# Shaping a nanobody against a kinesin light chain

Our target was a kinesin light chain from the fungal order Xylariales, possibly just one domain of it.

The target sequence: MFNLARTYLHIGEHEKSYELLEVVLENKTRFFGTEHPDALMMMNKMGMNLCAQRVRLDDTERLVSAALRIRKRILGEEHAYALWSVNDLSKVYCEFGRYQEAVEMLEEAVSIVRRTLGETHGSIVHGVCARSLVAVRF

The starting nanobody: QVQLVESGGGLVQAGGSLRLSCAASGSISDSLSTGWYRQAPGKQRELVAAILILGTIKYADSVKGRFTLSRDNAKNTVYLQMNSLKPEDTAVYYCNVRLYGDYWGQGTQVTVSS

This is the structural model for those sequences.
């Protein structure tokens, strides 16, 4: 099932791929639990794939937001994986023209990084949505 | 913690219909999976139908075309319309919601007499 989903993506059968990946995700959450790192990574990856194709905007936001909410709850908002999810969600907002929401999330994440995690994680958060950041600063 | 309350079970003649409802104490719109499982005496719990996170609805082969799963997010309620019921559909039906955890209702008995 997983290999077939990858093949569908490679040949451009995106809807068939997503149907299989939904089933794979459901199976992972049933077997490993909803908080398992592999399930959360899969939610994020599925969302970013939808985002890259500019389709199913509400579903894209839902998947990436779910991963972020769970990571914040179990790891804390200062944890690197939670901040990676913030970065990914801000990219989603930028791709869909929701620049103010992206800026708000990024500014909060930068504040957290400066206080607690140092410059390395700051660079990860800073490197997103140049178009939105330019528009806000000017 | 999400609490799930099932209703709508009971005794029905073969060929009849029932509609199961499952009311959740909180929002289920962001669930990874929402649906119904069933367990007949002496058998393992099996999937009946589930709505997945991107909206795909998965049905067991044995109920395809007879059962319809739906969800009302405003009421935090999921429904299973069961038509053309058969004696082999007799089981305890459990509502299941997978969110931040895995939540189950207490179950409702469906009995189909021949």
């Amino acid at each position: 099932m997983f290999n077939l989903a990858r093949t569908y993506l490679h040949i451009g059968e995106h809807e068939k791929s997503y149907e299989l990946l939904e089933v794979v995700l459901e199976n992972k959450t049933r077997f490993f639990g909803t908080e398992h790192p592999d399930a959360l990574m899969m939610m994020n990856k599925m969302g970013m794939n939808l985002c890259a194709q500019r389709v199913r905007l509400d579903d894209t936001e839902r998947l990436v937001s779910a991963a972020l909410r769970i990571r914040k709850r179990i790891l804390g908002e200062e944890h690197a994986y939670a901040l990676w999810s913030v970065n990914d969600l801000s990219k989603v907002y930028c791709e869909f023209g929701r620049y103010q929401e992206a800026v708000e999330m990024l500014e909060e994440a930068v504040s957290i990084v400066r206080r607690t995690l140092g410059e390395t994680h700051g660079s990860i958060v800073h490197g997103v949505c140049a178009r939105s950041l330019v528009a806000v600063r000017f | 913690q999400v609490q799930l309350v099932e209703s709508g079970g009971g005794l029905v003649q073969a060929g009849g219909s029932l509609r199961l409802s499952c009311a959740a104490s909180g929002s289920i719109s962001d669930s990874l999976s929402t649906g119904w499982y069933r367990q007949a005496p002496g058998k393992q719990r099996e999937l009946v139908a589930a709505i997945l996170i991107l909206g795909t609805i998965k049905y067991a082969d044995s109920v395809k075309g007879r059962f319809t799963l739906s969800r009302d997010n405003a009421k935090n309620t999921v429904y299973l319309q069961m038509n053309s019921l058969k004696p082999e559909d007799t089981a305890v039906y459990y509502c299941n919601v997978r969110l931040y955890g895995d939540y189950w209702g207490q179950g409702t008995q469906v009995t189909v007499s021949s």

The site was mostly helical. Along one stretch the target offered acidic Glu22 and Glu26, then Thr29, Arg30 and a loop residue, Thr34. Along another, Arg62, Arg69 and Arg73 lay among nonpolar Leu63, Ala66 and Ile70.

Every effect on binding here was computed from a predicted structure, and neither structures nor outcomes were measured. Each mutant was made from the best design so far, which I'll call the template. Numbering runs sequentially along each chain, with no antibody scheme.

## CDR3 and CDR2 along the glutamate-bearing helix

The first mutant put proline in place of the nanobody's Gly55, in CDR2, and lysine in place of Arg98, in CDR3. The glycine backbone had hydrogen-bonded to target Glu22. The arginine had formed a salt bridge with target Glu26 and rested against Thr29, Thr34 and the like-charged Arg30. The pair ranked far worse, with no reliable pose. Proline may have distorted the loop, but either replacement could have been responsible.

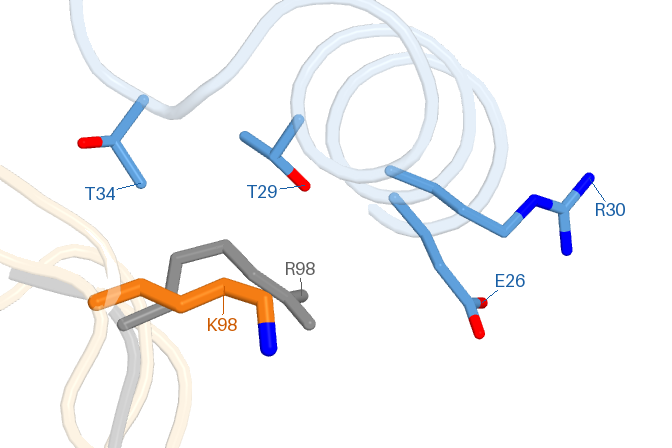
Lysine (orange) in place of Arg98 (gray), with target Glu26, Thr29, Arg30 and Thr34 (blue). The close-ups each come from a single predicted structure, whose polar contacts are dashed; a bond that most other predictions lack is treated as absent in the text.

Next came lysine in place of Thr56, a CDR2 residue that bonded to target Glu22 through both backbone and side chain. This mutant came out behind in the prediction and could not be placed confidently. Opposite charges look attractive on paper, but here lysine apparently did not make up for the lost hydroxyl.

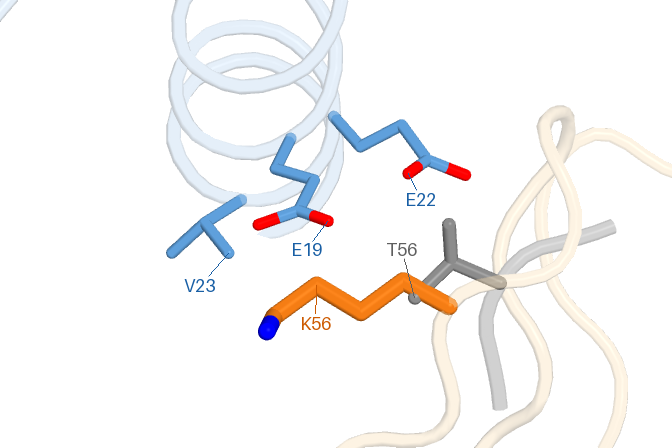
Lysine in place of Thr56, with target Glu19, Glu22 and Val23.

A broader mutant carried arginine in place of CDR1's Ser33, tyrosine in place of Ile53, tryptophan in place of Arg98 and threonine in place of Gly101. Ser33 had grazed target Glu26, the salt-bridge partner of Arg98, while Ile53 had leaned on Leu63 and Gly101 had brushed Thr34. The modelled interaction got much weaker. No dependable pose remained to show which replacement mattered.

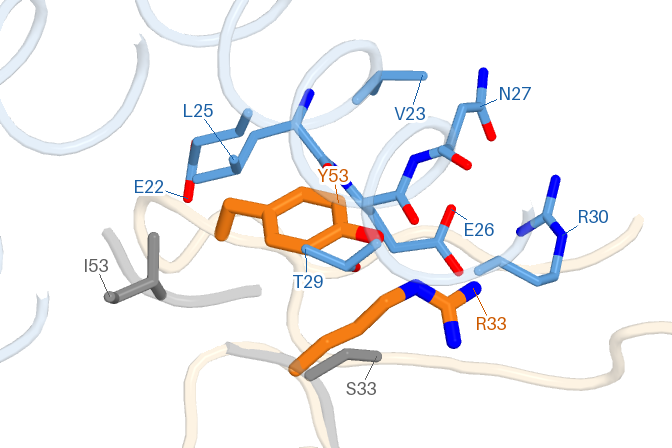
Tyrosine in place of Ile53 and arginine in place of Ser33, overlaid on the template's pose near target Glu22, Glu26 and Arg30.

What about phenylalanine alone in place of Arg98, beside target Glu26, Thr29 and Arg30? It ranked far worse, and its docking was uncertain. A purely nonpolar ring presumably had little to offer such polar neighbours.

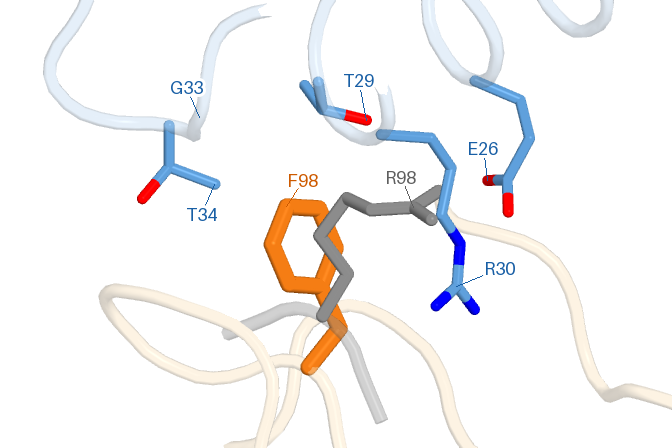
Phenylalanine in place of Arg98, with target Glu26, Thr29, Arg30 and Thr34.

Then came histidine in place of Arg98, among the same neighbours. It came out ahead in the prediction and became the template. His98 gave up the salt bridge but hydrogen-bonded to target Thr29 and lay against Arg30. That arginine also gained hydrogen bonds from the nanobody's Ser33 and Asn96 and a salt bridge from Asp102, and it no longer sat close to the nanobody's Lys58. A compact polar ring probably relieved the repulsion and let other residues gather around Arg30.

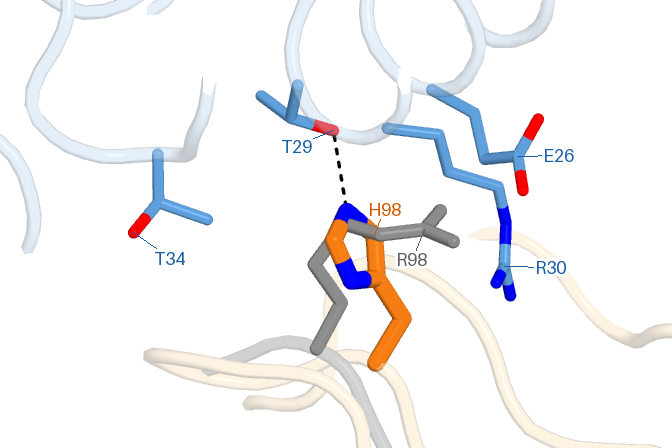
Histidine in place of Arg98, with target Glu26, Thr29, Arg30 and Thr34.

## The surface around the target's Glu22, Arg30 and Met43

The next mutant had arginine in place of Ser33, which now bonded to target Glu26 and Arg30, and glutamine in place of His98, the partner of target Thr29. It was expected to reduce affinity sharply and gave no trustworthy pose. A long cation beside Arg30 was a plausible cause, though glutamine was never tested separately.

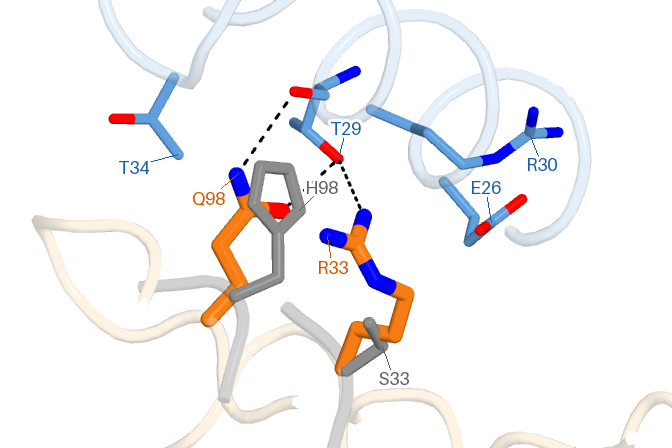
Glutamine in place of His98 and arginine in place of Ser33, with target Glu26, Thr29, Arg30 and Thr34.

Tyrosine in place of Leu32 was then paired with arginine in place of His98. The CDR1 leucine had nestled against target Thr29, Thr34 and Met43, and the histidine against Thr29 and Arg30. This mutant fell far behind in the prediction, without a clear binding mode. The tyrosine may have been too bulky, and the arginine may have restored the repulsion.

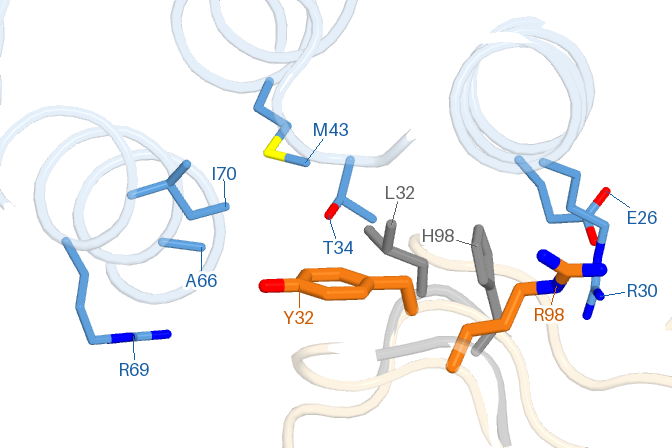
Tyrosine in place of Leu32 and arginine in place of His98, overlaid on the template's pose near target Glu26, Arg30, Thr34 and Met43.

Back in CDR2, aspartate went in place of Thr56, the hydrogen-bond partner of target Glu22. The ranking was far worse, and the complex was poorly defined. Trading a hydroxyl for a carboxylate likely set two negative charges against each other.

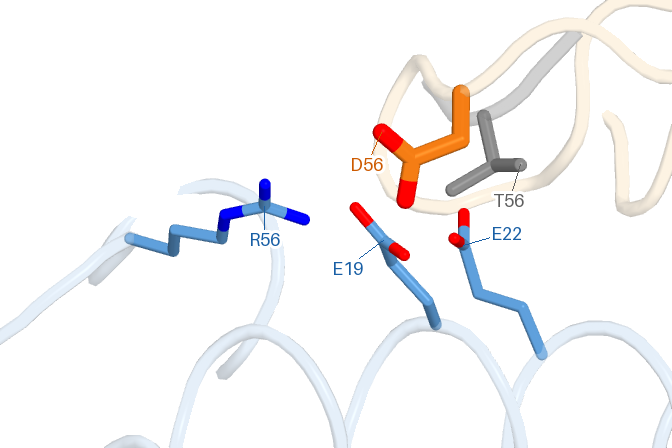
Aspartate in place of Thr56, with target Glu19, Glu22 and Arg56.

Another mutant combined tryptophan in place of Asp30, histidine in place of Ser33, lysine in place of Ile53 and aspartate in place of Asn96. Asp30 had skimmed target Arg62 and Arg69, and Ile53 had touched Leu63 and made a backbone bond to Arg62. Ser33 and Asn96 had both bonded to target Arg30. The modelled interaction weakened greatly, leaving no credible pose. Disturbing the partners of Arg30 was one of several possible explanations.

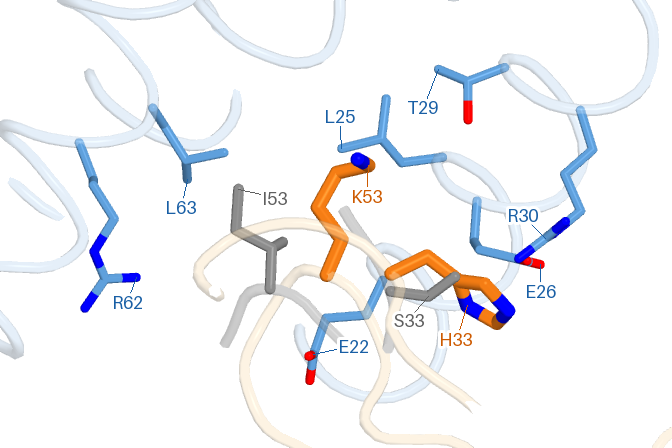
Lysine in place of Ile53 and histidine in place of Ser33, overlaid on the template's pose near target Glu26, Arg30, Arg62 and Leu63.

Now consider aspartate alone in place of Ser33, between target Glu26 and Arg30. It ranked far worse and found no convincing placement. A hydroxyl can both donate and accept hydrogen bonds, whereas aspartate, however suited to the arginine, probably repelled the glutamate.

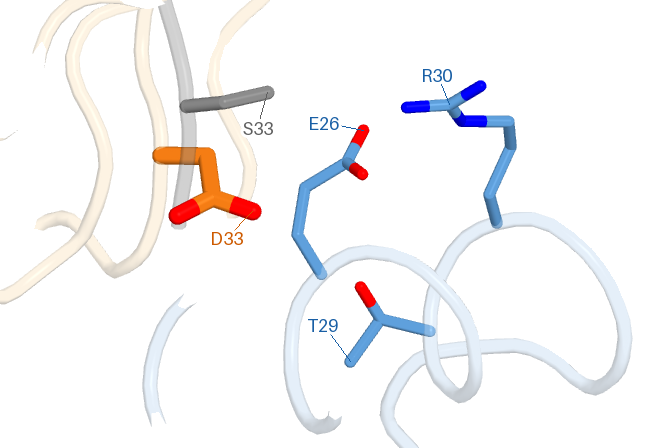
Aspartate in place of Ser33, with target Glu26, Thr29 and Arg30.

Alanine in place of Asp30 came with glutamate in place of Leu32. The aspartate had only lightly touched target Arg62 and Arg69, while the leucine had covered Thr29, Thr34 and Met43. Predicted affinity dropped steeply, and the pose was unreliable. Putting a charge against methionine seemed the likelier problem, although the replacements were not separated.

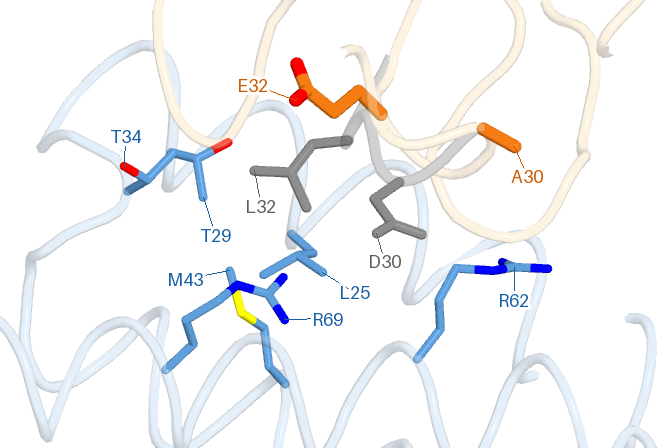
Glutamate in place of Leu32 and alanine in place of Asp30, overlaid on the template's pose near target Thr29, Met43, Arg62 and Arg69.

## The arginine-rich helix and its neighbours

Tyrosine in place of Leu54 was tried with proline in place of Tyr100. Leu54, in CDR2, had sat against target Glu22, Leu50, Asp59 and Leu63, with backbone bonds to Glu22 and Arg56. Tyr100, in CDR3, had touched target Ile70 and bonded to Arg69 and, through its backbone, Thr34. The mutant came out far behind in the prediction, with no secure pose. Crowding by the new ring or strain from proline could have been responsible.

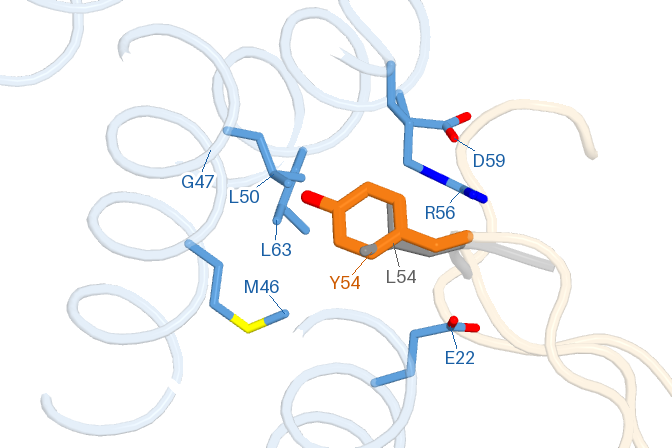
Tyrosine in place of Leu54, with target Glu22, Leu50, Arg56, Asp59 and Leu63.

Next was tryptophan in place of Ser31, a CDR1 residue with no lasting target contact. This replacement was expected to enhance affinity and joined the template. Trp31 lay against target Arg62 and made a backbone hydrogen bond to it, while the nanobody's Leu99 gained a backbone bond to Thr34. Aromatic rings pair well with arginine, which may explain the gain.

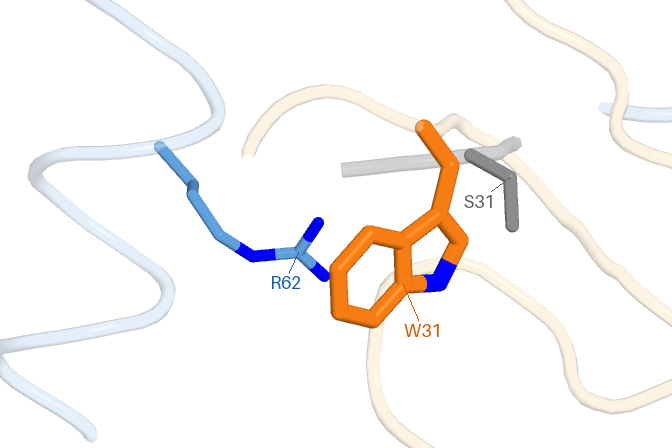
Tryptophan in place of Ser31, with target Arg62.

Then came phenylalanine in place of Leu54, with arginine in place of His98. The leucine had contacted target Tyr18, Glu22, Leu50 and Asp59, and the histidine had bonded to Thr29. The mutant ranked worse. Phe54 reached target Leu21 and Met46 but lost the backbone bond to Arg56. Arg98 regained its salt bridge and Tyr100 added contacts, yet Ser33 lost its bond to target Arg30, and Leu32 left Thr29 and Thr34. The added contacts apparently did not repay those losses.

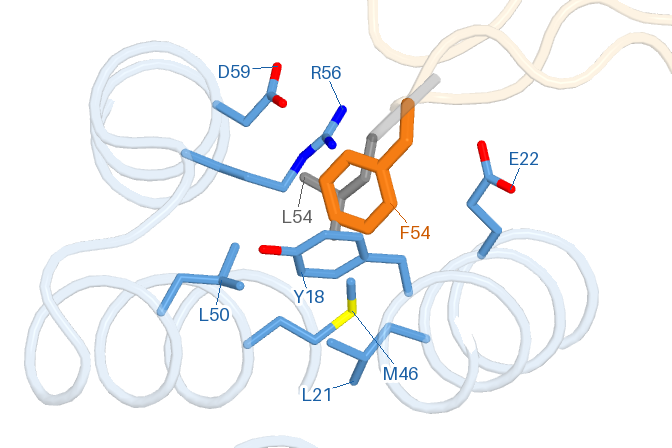
Phenylalanine in place of Leu54, with target Tyr18, Leu21, Glu22, Met46, Leu50 and Arg56.

Tyrosine in place of Ser33 again changed the residue linking target Glu26 and Arg30. The modelled interaction became much weaker, and no firm pose emerged. Tyrosine kept a hydroxyl, but probably carried it too far out to make that link.

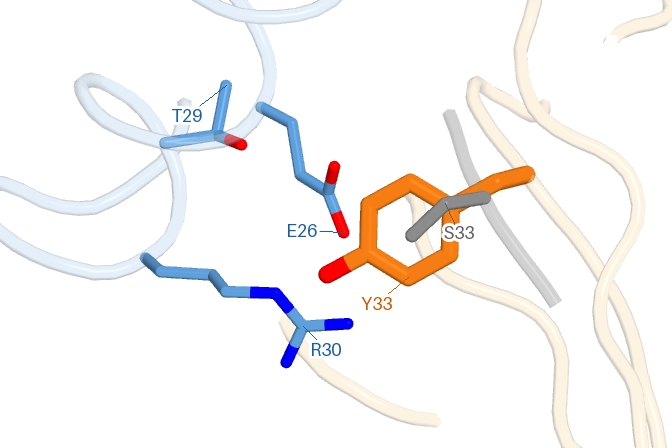
Tyrosine in place of Ser33, with target Glu26, Thr29 and Arg30.

Lysine in place of Ser29, in CDR1, arrived with glycine in place of Leu99, in CDR3. The serine had grazed target Arg62, and the leucine backbone had bonded to Thr34. The pair ranked better, and both were carried forward. Lys29 only brushed target Arg62 and Arg69, and Gly99 kept the backbone bond. Elsewhere, framework Tyr37 settled against target Arg30, Ile53 met Arg62 and Tyr100 bonded to Arg73, while Leu32 lost Thr34. The replaced residues' own contacts did not explain the gain, so the loops may have resettled.

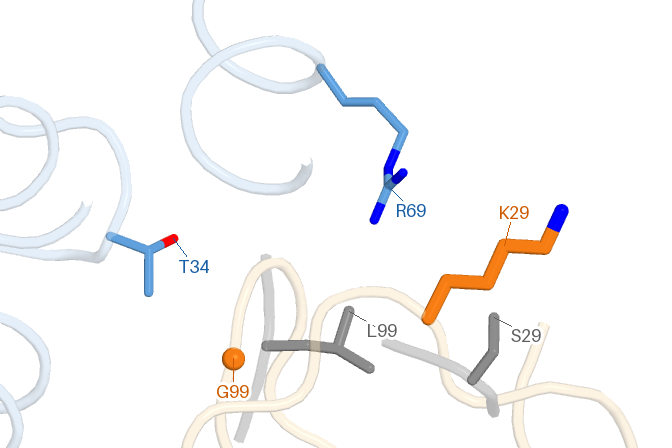
Glycine in place of Leu99 and lysine in place of Ser29, with target Thr34 and Arg69.

Another mutant brought histidine in place of Asp30, lysine in place of Thr56, isoleucine in place of Lys58 and alanine in place of Tyr100. By now Asp30 touched target Ala66 and formed a salt bridge with Arg69. Thr56 bonded to target Glu22, Lys58 skimmed Val23, and Tyr100 lay on Ile70 and bonded to Arg73.

This combination came out ahead in the prediction and became the template. His30 hydrogen-bonded to target Ser65 and rested on Ala66 and Arg69. Lys56 kept the backbone bond to target Glu22 and lay along it and Val23. Ile58 made no steady contact, Ala100 still touched target Ile70, and Leu32 lost Thr29. Recall that Lys56 alone had ranked worse. Removing the nearby Lys58 charge may have accommodated it, or other gains may have outweighed it, but no single replacement could be credited.

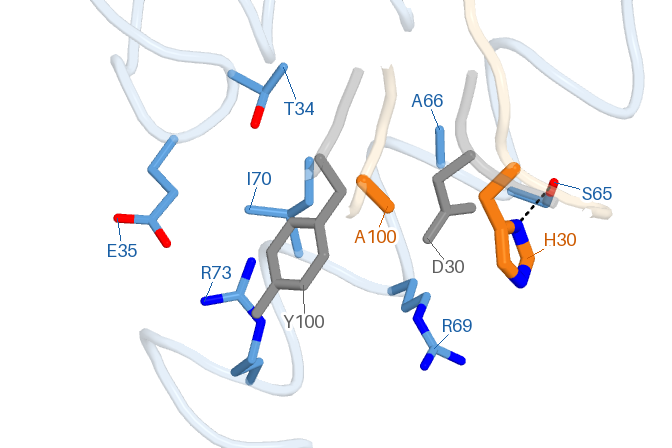
Alanine in place of Tyr100 and histidine in place of Asp30, with target Ser65, Ala66, Arg69, Ile70 and Arg73.

## The whole interface

That mutant was the best overall, carrying Lys29, His30, Trp31, Lys56, Ile58, His98, Gly99 and Ala100. It ranked far better than the start, though its predicted interface was only moderately confident.

Its sequence: QVQLVESGGGLVQAGGSLRLSCAASGSIKHWLSTGWYRQAPGKQRELVAAILILGKIIYADSVKGRFTLSRDNAKNTVYLQMNSLKPEDTAVYYCNVHGAGDYWGQGTQVTVSS

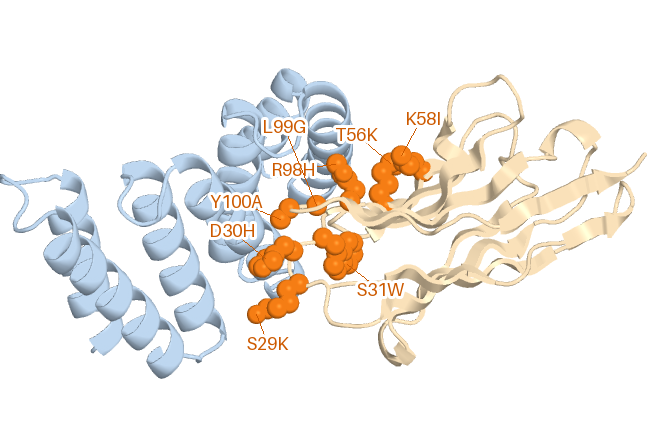
The final complex, with the target in pale blue, the nanobody in pale orange and side chains that differ from the start as orange spheres.

So what did this target want? Around its Glu26, Thr29 and Arg30, the predictions favored compact hydrogen-bonding partners, namely the nanobody's His98, Ser33 and Asn96, supported by Tyr37. Along the arginine-rich helix they favored tryptophan at binder position 31 and, as part of a combination, histidine at 30 and alanine at 100. The best design also kept aliphatic side chains at 32 and 52 to 54, with the backbone of 54 to 56 bonded to target Glu22.

The predictions disfavored acids at binder positions 33 and 56, bulk at 33 and a nonpolar ring at 98. Aromatics at 54, replacements of Leu32 and loop prolines also ranked worse, though they were tested only alongside other changes. On this highly charged surface, the predictions favored side chains that fitted all their neighbours over those that simply matched one opposite charge.